Q: How does a minibinder grip a site that mixes nonpolar loop residues and exposed backbone with arginines, histidines and aspartates? The target is the N-terminal domain of a Haloarculaceae resolvase.

Target: MSHNRRIAVYLRRPVADGTERRQTSVLGRADTLRQQRLVDEVVVTYWNRLSTGVDPRETSEIEAMEQWATDSGCSLVPAFDRHDRHSAFTGEDSVVTLPVACVAYWEDDDLLGVYPHAGPCGHCTVADGLDRIEAALLSGEPLTLAKG

Starting binder: SELDENGETAEQRKARYMRQARKFKNPDHYAPVYLESHGDEKGQRIMLKAVEEVKKEKARRARGEGPN

Modelled complex:
């Protein structure tokens, strides 16, 4: 059965030049998978350092990622670094400092992996996630092994 | 005390990271995710101190301070 396979890449801007080069490498890796027809599309979103909850699409996507992590026994903390902020305009609110790069893998409407994260066996980087996605797609095995 | 980019003192930030790290069976999993995600050397130093303190707490509990 063929599903629509999508890599969502989230990149924080602005960042330092060294981080920007790392972001470019992530994009190149994802685009290589698309060029090889292992995935059907790559969608790039740029985000700010902070997510304040005012953008409903961004908020919904972060909530989906958090649900994936809970279901998988993983933690997005501290990649998604939630903390309280005092603002002169809004008073106290809860915000998230967003990672410089994040990859989410989808098949149709099913979120199957979010990188980076802290898993039961250790840190899983964006590069590790891309390796796992590639290996699963080349082998035909399901990616549902995110907890490894 | 000086506030950081999040409106926290270093002690507040460390305390927050300690609360987060206590949720892991192995706090060493926590610090590498932060460094990878943010590239923030100042925050990383605070994170490493928080993880070290949590590790000491867990080691004390393992040596005989755990529940009976």
């Amino acid at each position: 059965m063929s599903h629509n396979r999508r890599i969502a890449v989230y990149l924080r801007r602005p960042v330092a030049d060294g981080t920007e080069r790392r972001q470019t490498s992530v994009l190149g890796r994802a685009d290589t998978l698309r060029q090889q027809r292992l995935v059907d599309e790559v969608v790039v979103t740029y985000w700010n350092r902070l997510s304040t909850g005012v953008d409903p699409r961004e908020t919904s996507e972060i909530e989906a990622m958090e649900q994936w992590a809970t279901d998988s026994g993983c933690s997005l903390v501290p990649a998604f670094d939630r903390h309280d902020r005092h603002s002169a305009f809004t008073g106290e609110d809860s915000v998230v400092t967003l990672p410089v790069a994040c990859v989410a893998y989808w098949e149709d409407d099913d979120l199957l992996g979010v990188y980076p994260h802290a898993g039961p066996c250790g840190h899983c980087t964006v590069a590790d996630g891309l390796d796992r996605i590639e290996a699963a797609l080349l082998s035909g095995e399901p990616l549902t092994l995110a907890k490894g | 005390s000086e506030l950081d980019e999040n409106g926290e003192t270093a002690e507040q930030r460390k305390a927050r990271y300690m609360r987060q790290a206590r949720k892991f069976k192995n706090p060493d999993h926590y610090a590498p995710v932060y460094l990878e995600s943010h590239g923030d050397e100042k925050g990383q130093r605070i994170m490493l101190k928080a993880v070290e303190e949590v590790k000491k707490e867990k080691a004390r509990r393992a040596r005989g301070e755990g529940p009976n």

A: Each variant modifies the incumbent, the best design so far. The structures and binding effects, however plausible, are predictions rather than measurements.

Q: Binder Glu5 touches target Arg49, Arg16 pairs with target Asp81, and Met47 touches target Pro78. Does Glu5Lys/Arg16Ala/Met47Glu lose affinity?

A: Yes, predicted affinity falls sharply, and no reliable pose emerges. Deleting a salt bridge and placing lysine beside arginine may both hurt.

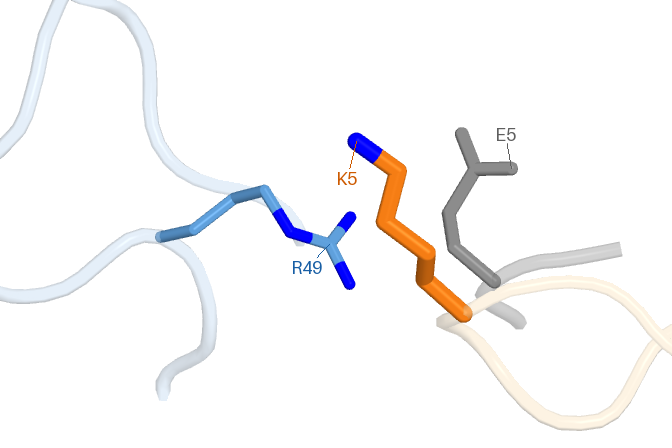
Glu5Lys by target Arg49, with the old side chain gray, the new orange and the target blue. In every panel, a dashed line is a polar contact in that particular model; the discussion ignores those that don't recur across predictions.

Q: Arg16 has that salt bridge, Phe24 touches target Ser75 and Ala118, and His38 hydrogen-bonds to target Arg12 and the Pro78 and Ala79 backbone. Is Arg16Met/Phe24Tyr/His38Phe neutral?

A: No, it is predicted to be very detrimental, leaving the pose uncertain. Methionine and phenylalanine presumably cannot replace the polar links.

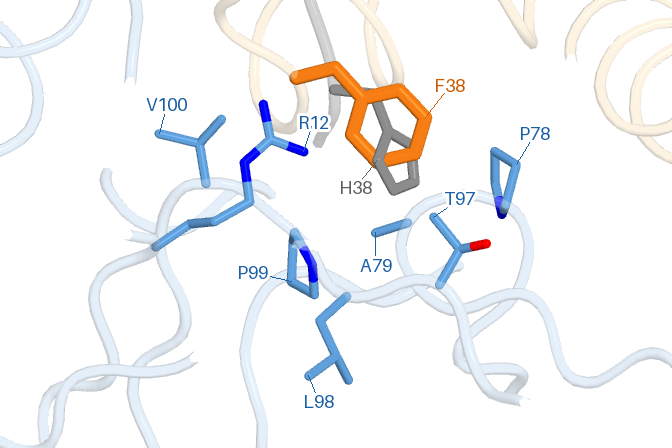
His38Phe by target Arg12, Pro78 and Ala79.

Q: Tyr17 hydrogen-bonds to target Asp81, and Glu36 pairs with target Arg22. If I introduce Tyr17Gln/Glu36Asp, does binding go down?

A: Yes, modelled binding drops steeply, without a dependable pose. The shorter side chains may miss their partners.

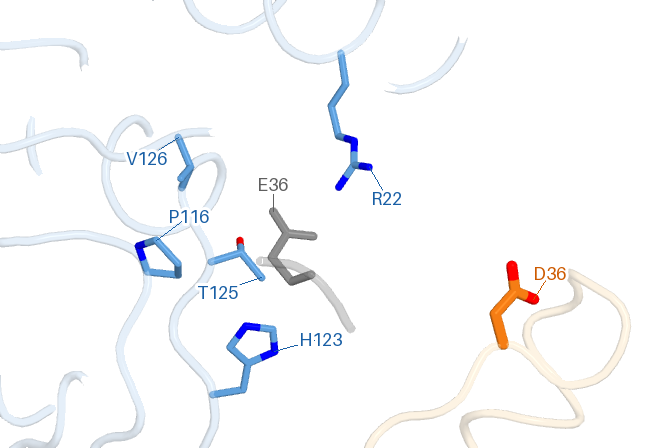
Glu36Asp, overlaid on the earlier pose, by target Arg22 and His123.

Q: In the binder's second helix, Pro32 grazes target His123, while Ser37 rests against target Ala79 and Pro99. Is Pro32Gln/Ser37Ala a better binder?

A: Yes, it is predicted to be better and becomes the incumbent. Ala37 keeps a backbone hydrogen bond to target Val100, and Gln32 has no lasting partner. Removing proline may steady the helix.

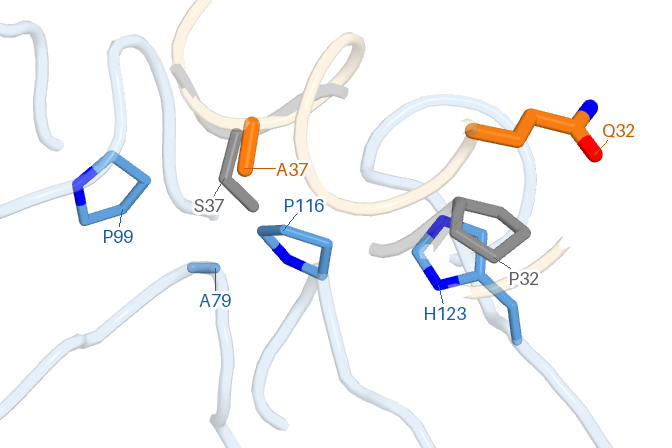
Pro32Gln/Ser37Ala by target Ala79, Pro99 and His123.

Q: Gln20 now hydrogen-bonds to target Asp81, Glu36 pairs with target Arg22, and Asp40 brushes target Ala16 and Thr19. Does Gln20Ser/Glu36Phe/Asp40Leu lose affinity?

A: Yes, computed affinity falls. Ser20 only grazes target Val77, and Phe36 keeps just its backbone bond to target Arg22, so lost polar links are the likely cost.

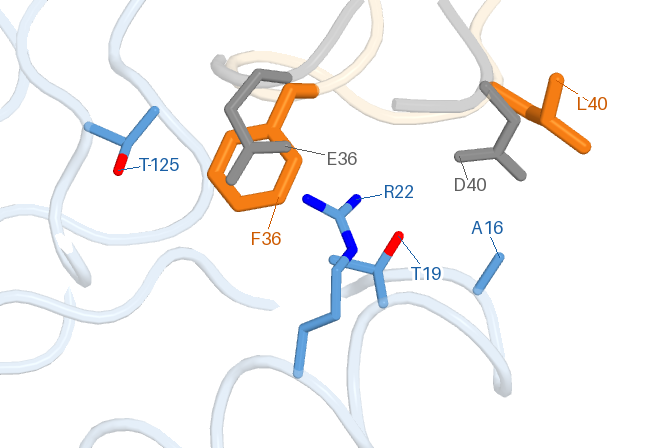
Glu36Phe/Asp40Leu by target Ala16, Thr19 and Arg22.

Q: In the binder's opening loop, Leu3 has no steady partner and Glu8 touches target His83. Is Leu3Ala/Glu8Asp neutral?

A: No, predicted binding is far worse. The pose shifts, Asp8 loses contact, and binder Asn6 releases target Arg49 and His83, suggesting an easily dislodged loop.

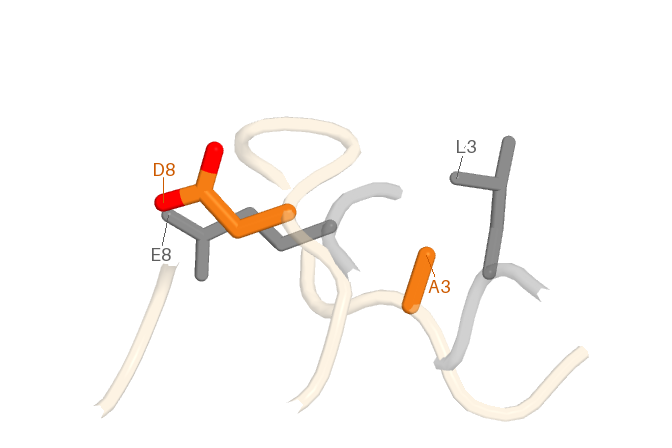
Leu3Ala/Glu8Asp, with the old binder overlaid on the new pose.

Q: Gln32 lacks a partner, and Val33 sits against target Pro78 and His123. With Gln32Val/Val33Ile, does binding go down?

A: No, predicted binding holds steady, and the incumbent stays. Val32 reaches target His123 and Ile33 adds target Ala118, without evident benefit.

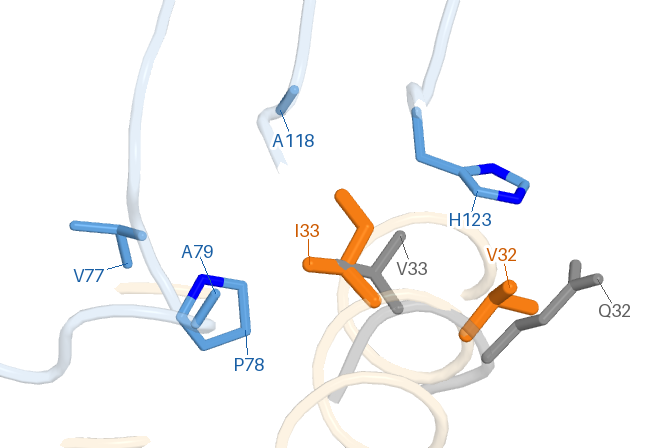
Gln32Val/Val33Ile by target Pro78, Ala118 and His123.

Q: His38 bonds to target Arg12, Pro78 and Ala79, while Glu41 pairs with target Arg12 and Arg49. Is His38Ile/Glu41Trp a better binder?

A: No, it is predicted to be far poorer, with no trustworthy pose. Hydrophobic side chains probably leave those polar partners unsatisfied.

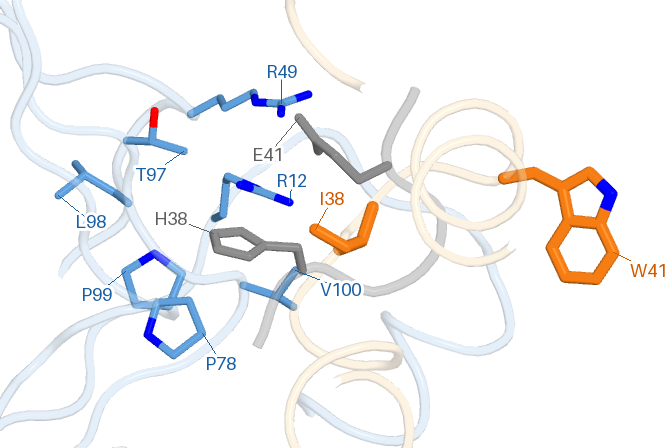
His38Ile/Glu41Trp by target Arg12, Arg49 and Pro78.

Q: Glu5, Arg16 and Glu36 form salt bridges with target Arg49, Asp81 and Arg22, respectively. Does Glu5Val/Arg16Thr/Glu36Ala lose affinity?

A: Yes, a large loss is predicted. All these bridges vanish, which probably explains it, though their shares cannot be separated.

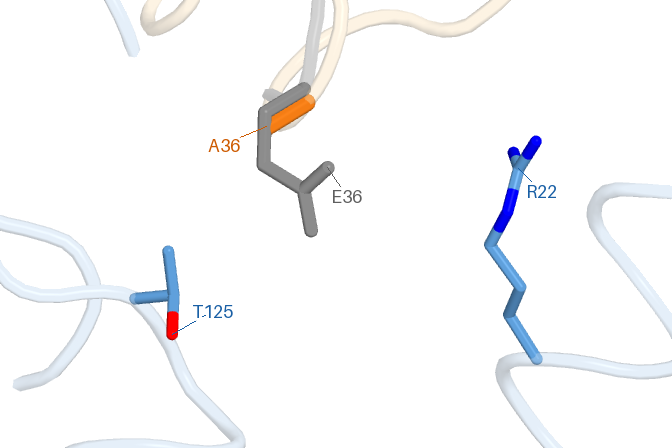
Glu36Ala by target Arg22 and Thr125.

Q: Tyr30 leans on target Pro78, and Glu41 bridges target Arg12 and Arg49. Is Tyr30Trp/Glu41Asp neutral?

A: Yes, about neutral in the predictions, so the incumbent stays. Trp30 merely grazes target Pro78 and Asp41 keeps only the bridge to target Arg49, suggesting some tolerance here.

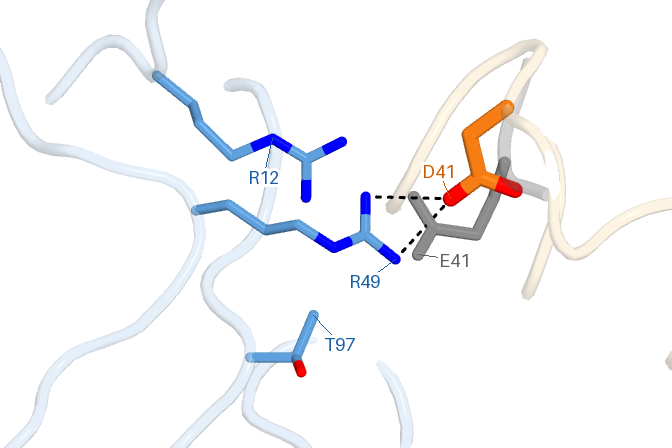
Glu41Asp by target Arg12 and Arg49.

Q: Leu3 has no partner, Phe24 touches target Ala118, and His29 touches target His123. With Leu3Lys/Phe24Met/His29Gln, does binding go down?

A: Yes, modelled binding drops. Met24 and Gln29 keep those partners, and mixed changes elsewhere offer no clear explanation.

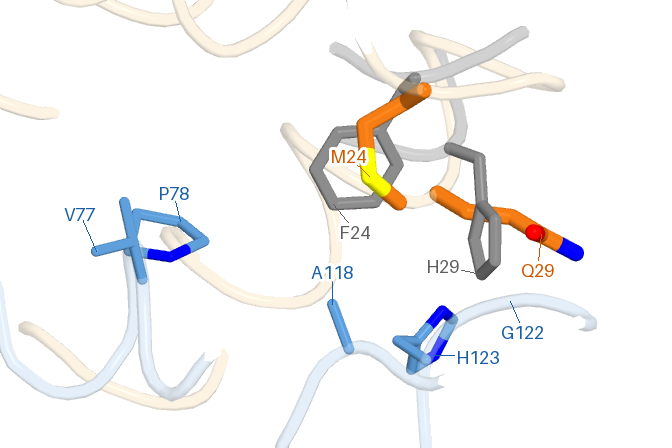
Phe24Met/His29Gln by target Ala118 and His123.

Q: Gly7 skims target Arg85 and His86, with Leu3 and Phe24 placed as before. Does Leu3Lys/Gly7Pro/Phe24Trp beat the incumbent?

A: No, predicted binding is far poorer. Trp24 still touches target Ala118, but the pose shifts and the opening loop loses bonds to target Arg49 and His83. Proline may distort that loop.

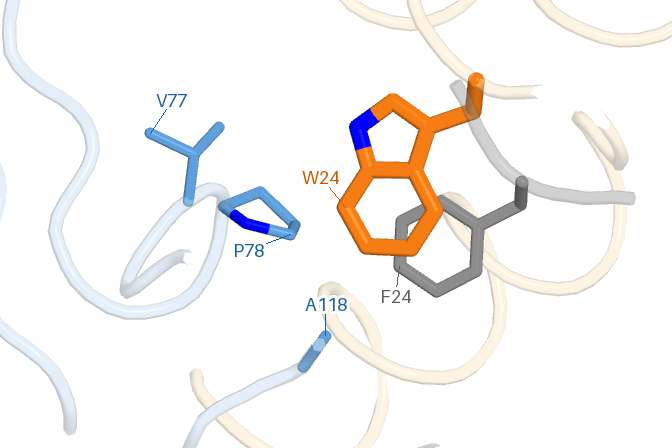
Phe24Trp by target Val77, Pro78 and Ala118.

Q: Arg16 contacts target Asp81 and His83, and Val33 contacts target Pro78 and His123. Does Arg16Ser/Val33Leu lose affinity?

A: Yes, computed affinity falls greatly. Leu33 keeps the same partners while Ser16 hardly reaches target Asp81, making the missing salt bridge the likelier cause.

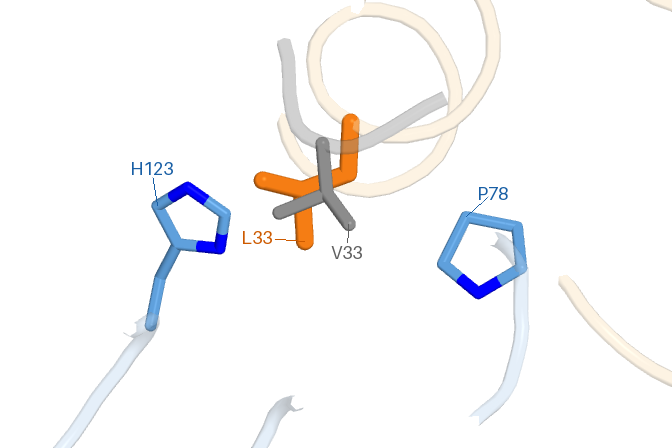
Val33Leu by target Pro78 and His123.

Q: Gln32 is still unpartnered, and Ala37 touches target Ala79. Is Gln32Met/Ala37Ser neutral?

A: No, it is predicted to be beneficial and becomes the incumbent. Met32 lies against target His123, and the restored Ser37 regains target Pro99. Added packing may help, though both directions of the exchange at 37 accompany gains.

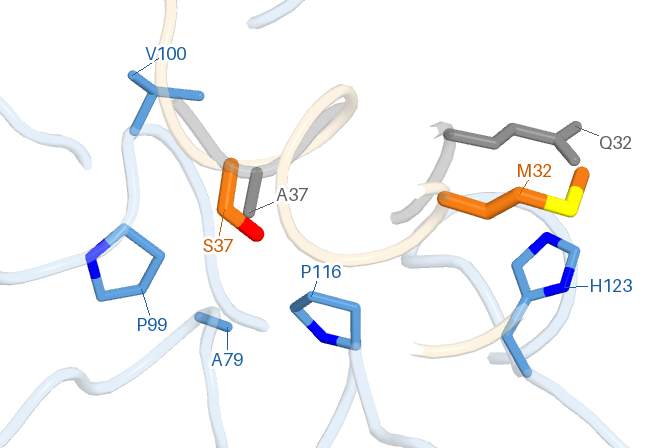
Gln32Met/Ala37Ser by target Ala79, Pro99 and His123.

Q: Val33 now touches target Pro78, Ala79 and Ala118, loop residue Gly39 grazes target Arg12, and Glu41 has no steady partner anymore. With Val33Leu/Gly39Asp/Glu41Lys, does binding go down?

A: No, predicted binding goes up, giving a new incumbent. Leu33 spans target Pro78, Ala79, Pro116, His117 and His123. Asp39 pairs with target Arg12 and hydrogen-bonds to target Thr19 and the Ala16 backbone, while Lys41 stays free. Fuller packing and charge pairing may both contribute.

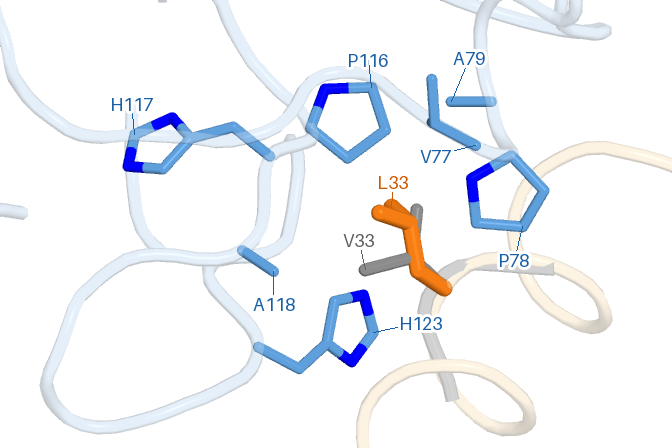
Val33Leu by target Pro78, Pro116 and His123.

Q: Leu33 occupies that patch, Arg16 pairs with target Asp81, and His29 touches target Gly122. Is Arg16Trp/His29Ser/Leu33Phe a better binder?

A: No, it is predicted to be poorer. Phe33 spreads further and Trp16 hydrogen-bonds to target Asp81, but this apparently cannot offset losing the salt bridge and the packing at 29.

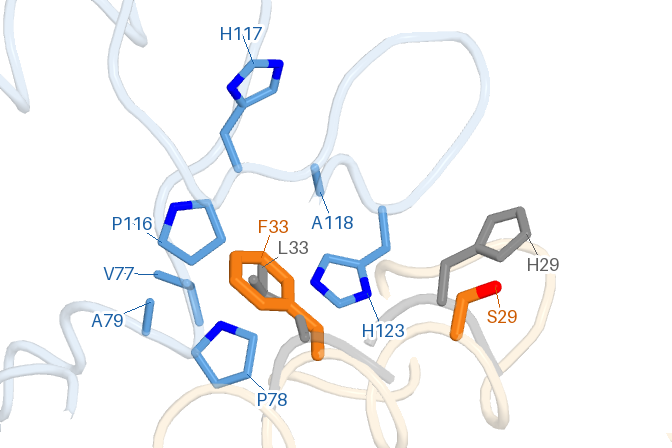
His29Ser/Leu33Phe by target Pro78, Pro116 and His123.

Q: His29 touches target Gly122, and Ser37 nestles against target Ala79 and Pro99. Does His29Gln/Ser37Leu lose affinity?

A: Yes, the predicted loss is large. Gln29 disengages, and Leu37 contacts target Pro78 and Ala79 while binder Leu33 loses both, suggesting crowding.

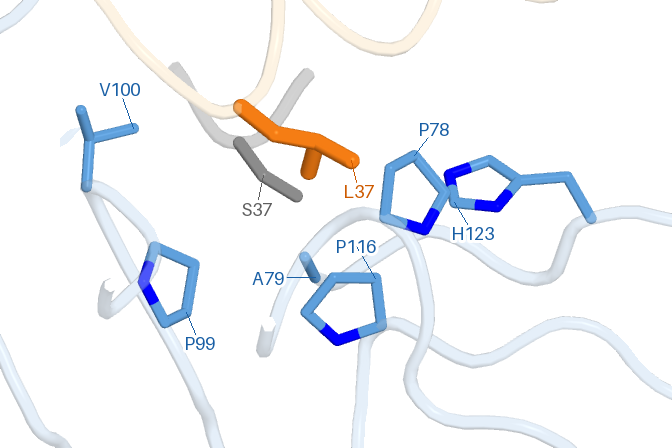
Ser37Leu by target Pro78, Ala79 and Pro116.

Q: Glu36 now hydrogen-bonds to target Arg22, His123 and Val126, with Ser37 placed as before. Is Glu36Trp/Ser37Gln neutral?

A: No, it is predicted to be detrimental. Trp36 retains only its backbone bond to target Arg22. Gln37 adds bonds to the target backbone, but binder Leu33 loses packing, again perhaps through crowding.

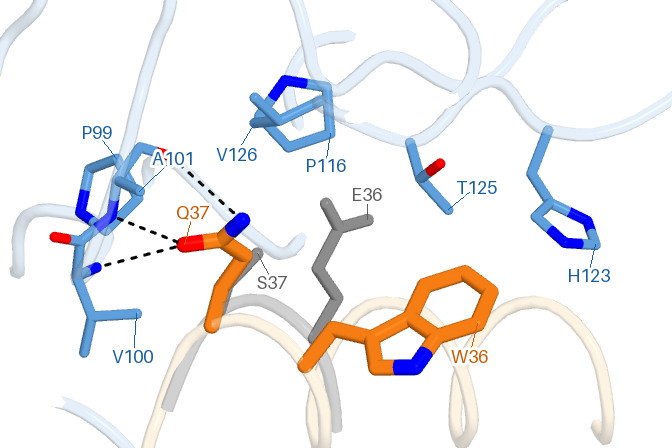
Glu36Trp/Ser37Gln by target Val100, Pro116 and His123.

Q: Which design is best overall?

A: The one carrying Pro32Met/Val33Leu/Gly39Asp/Glu41Lys, predicted to bind far better than the start, with a confidently modelled interface.

Its sequence: SELDENGETAEQRKARYMRQARKFKNPDHYAMLYLESHDDKKGQRIMLKAVEEVKKEKARRARGEGPN

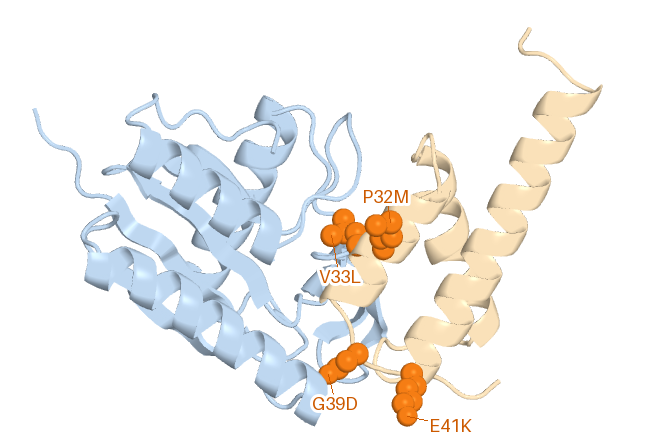
The final complex, with the target pale blue, the binder pale orange and changed side chains as orange spheres.

Q: What does this target want from a binder?

A: The predictions favor a nonpolar centre ringed by matched polar groups, although no replacement is tested alone. Binder Leu33 covers the patch around target Pro78, Met32 lies on target His123, and a small serine or alanine fits at 37, whose backbone bonds to target Val100. Around them, the predictions favor Arg16 for target Asp81, Glu36 near target Arg22 and His123, His38 for target Arg12 and exposed backbone, and Asp39 for target Arg12 and Thr19.

They disfavor bulk at 37, hydrophobic replacements at 36 or 38, losing the charge at 16, and disturbing the loop that holds binder Asn6 against target Arg49 and His83. Extra contacts alone do not ensure better predicted binding.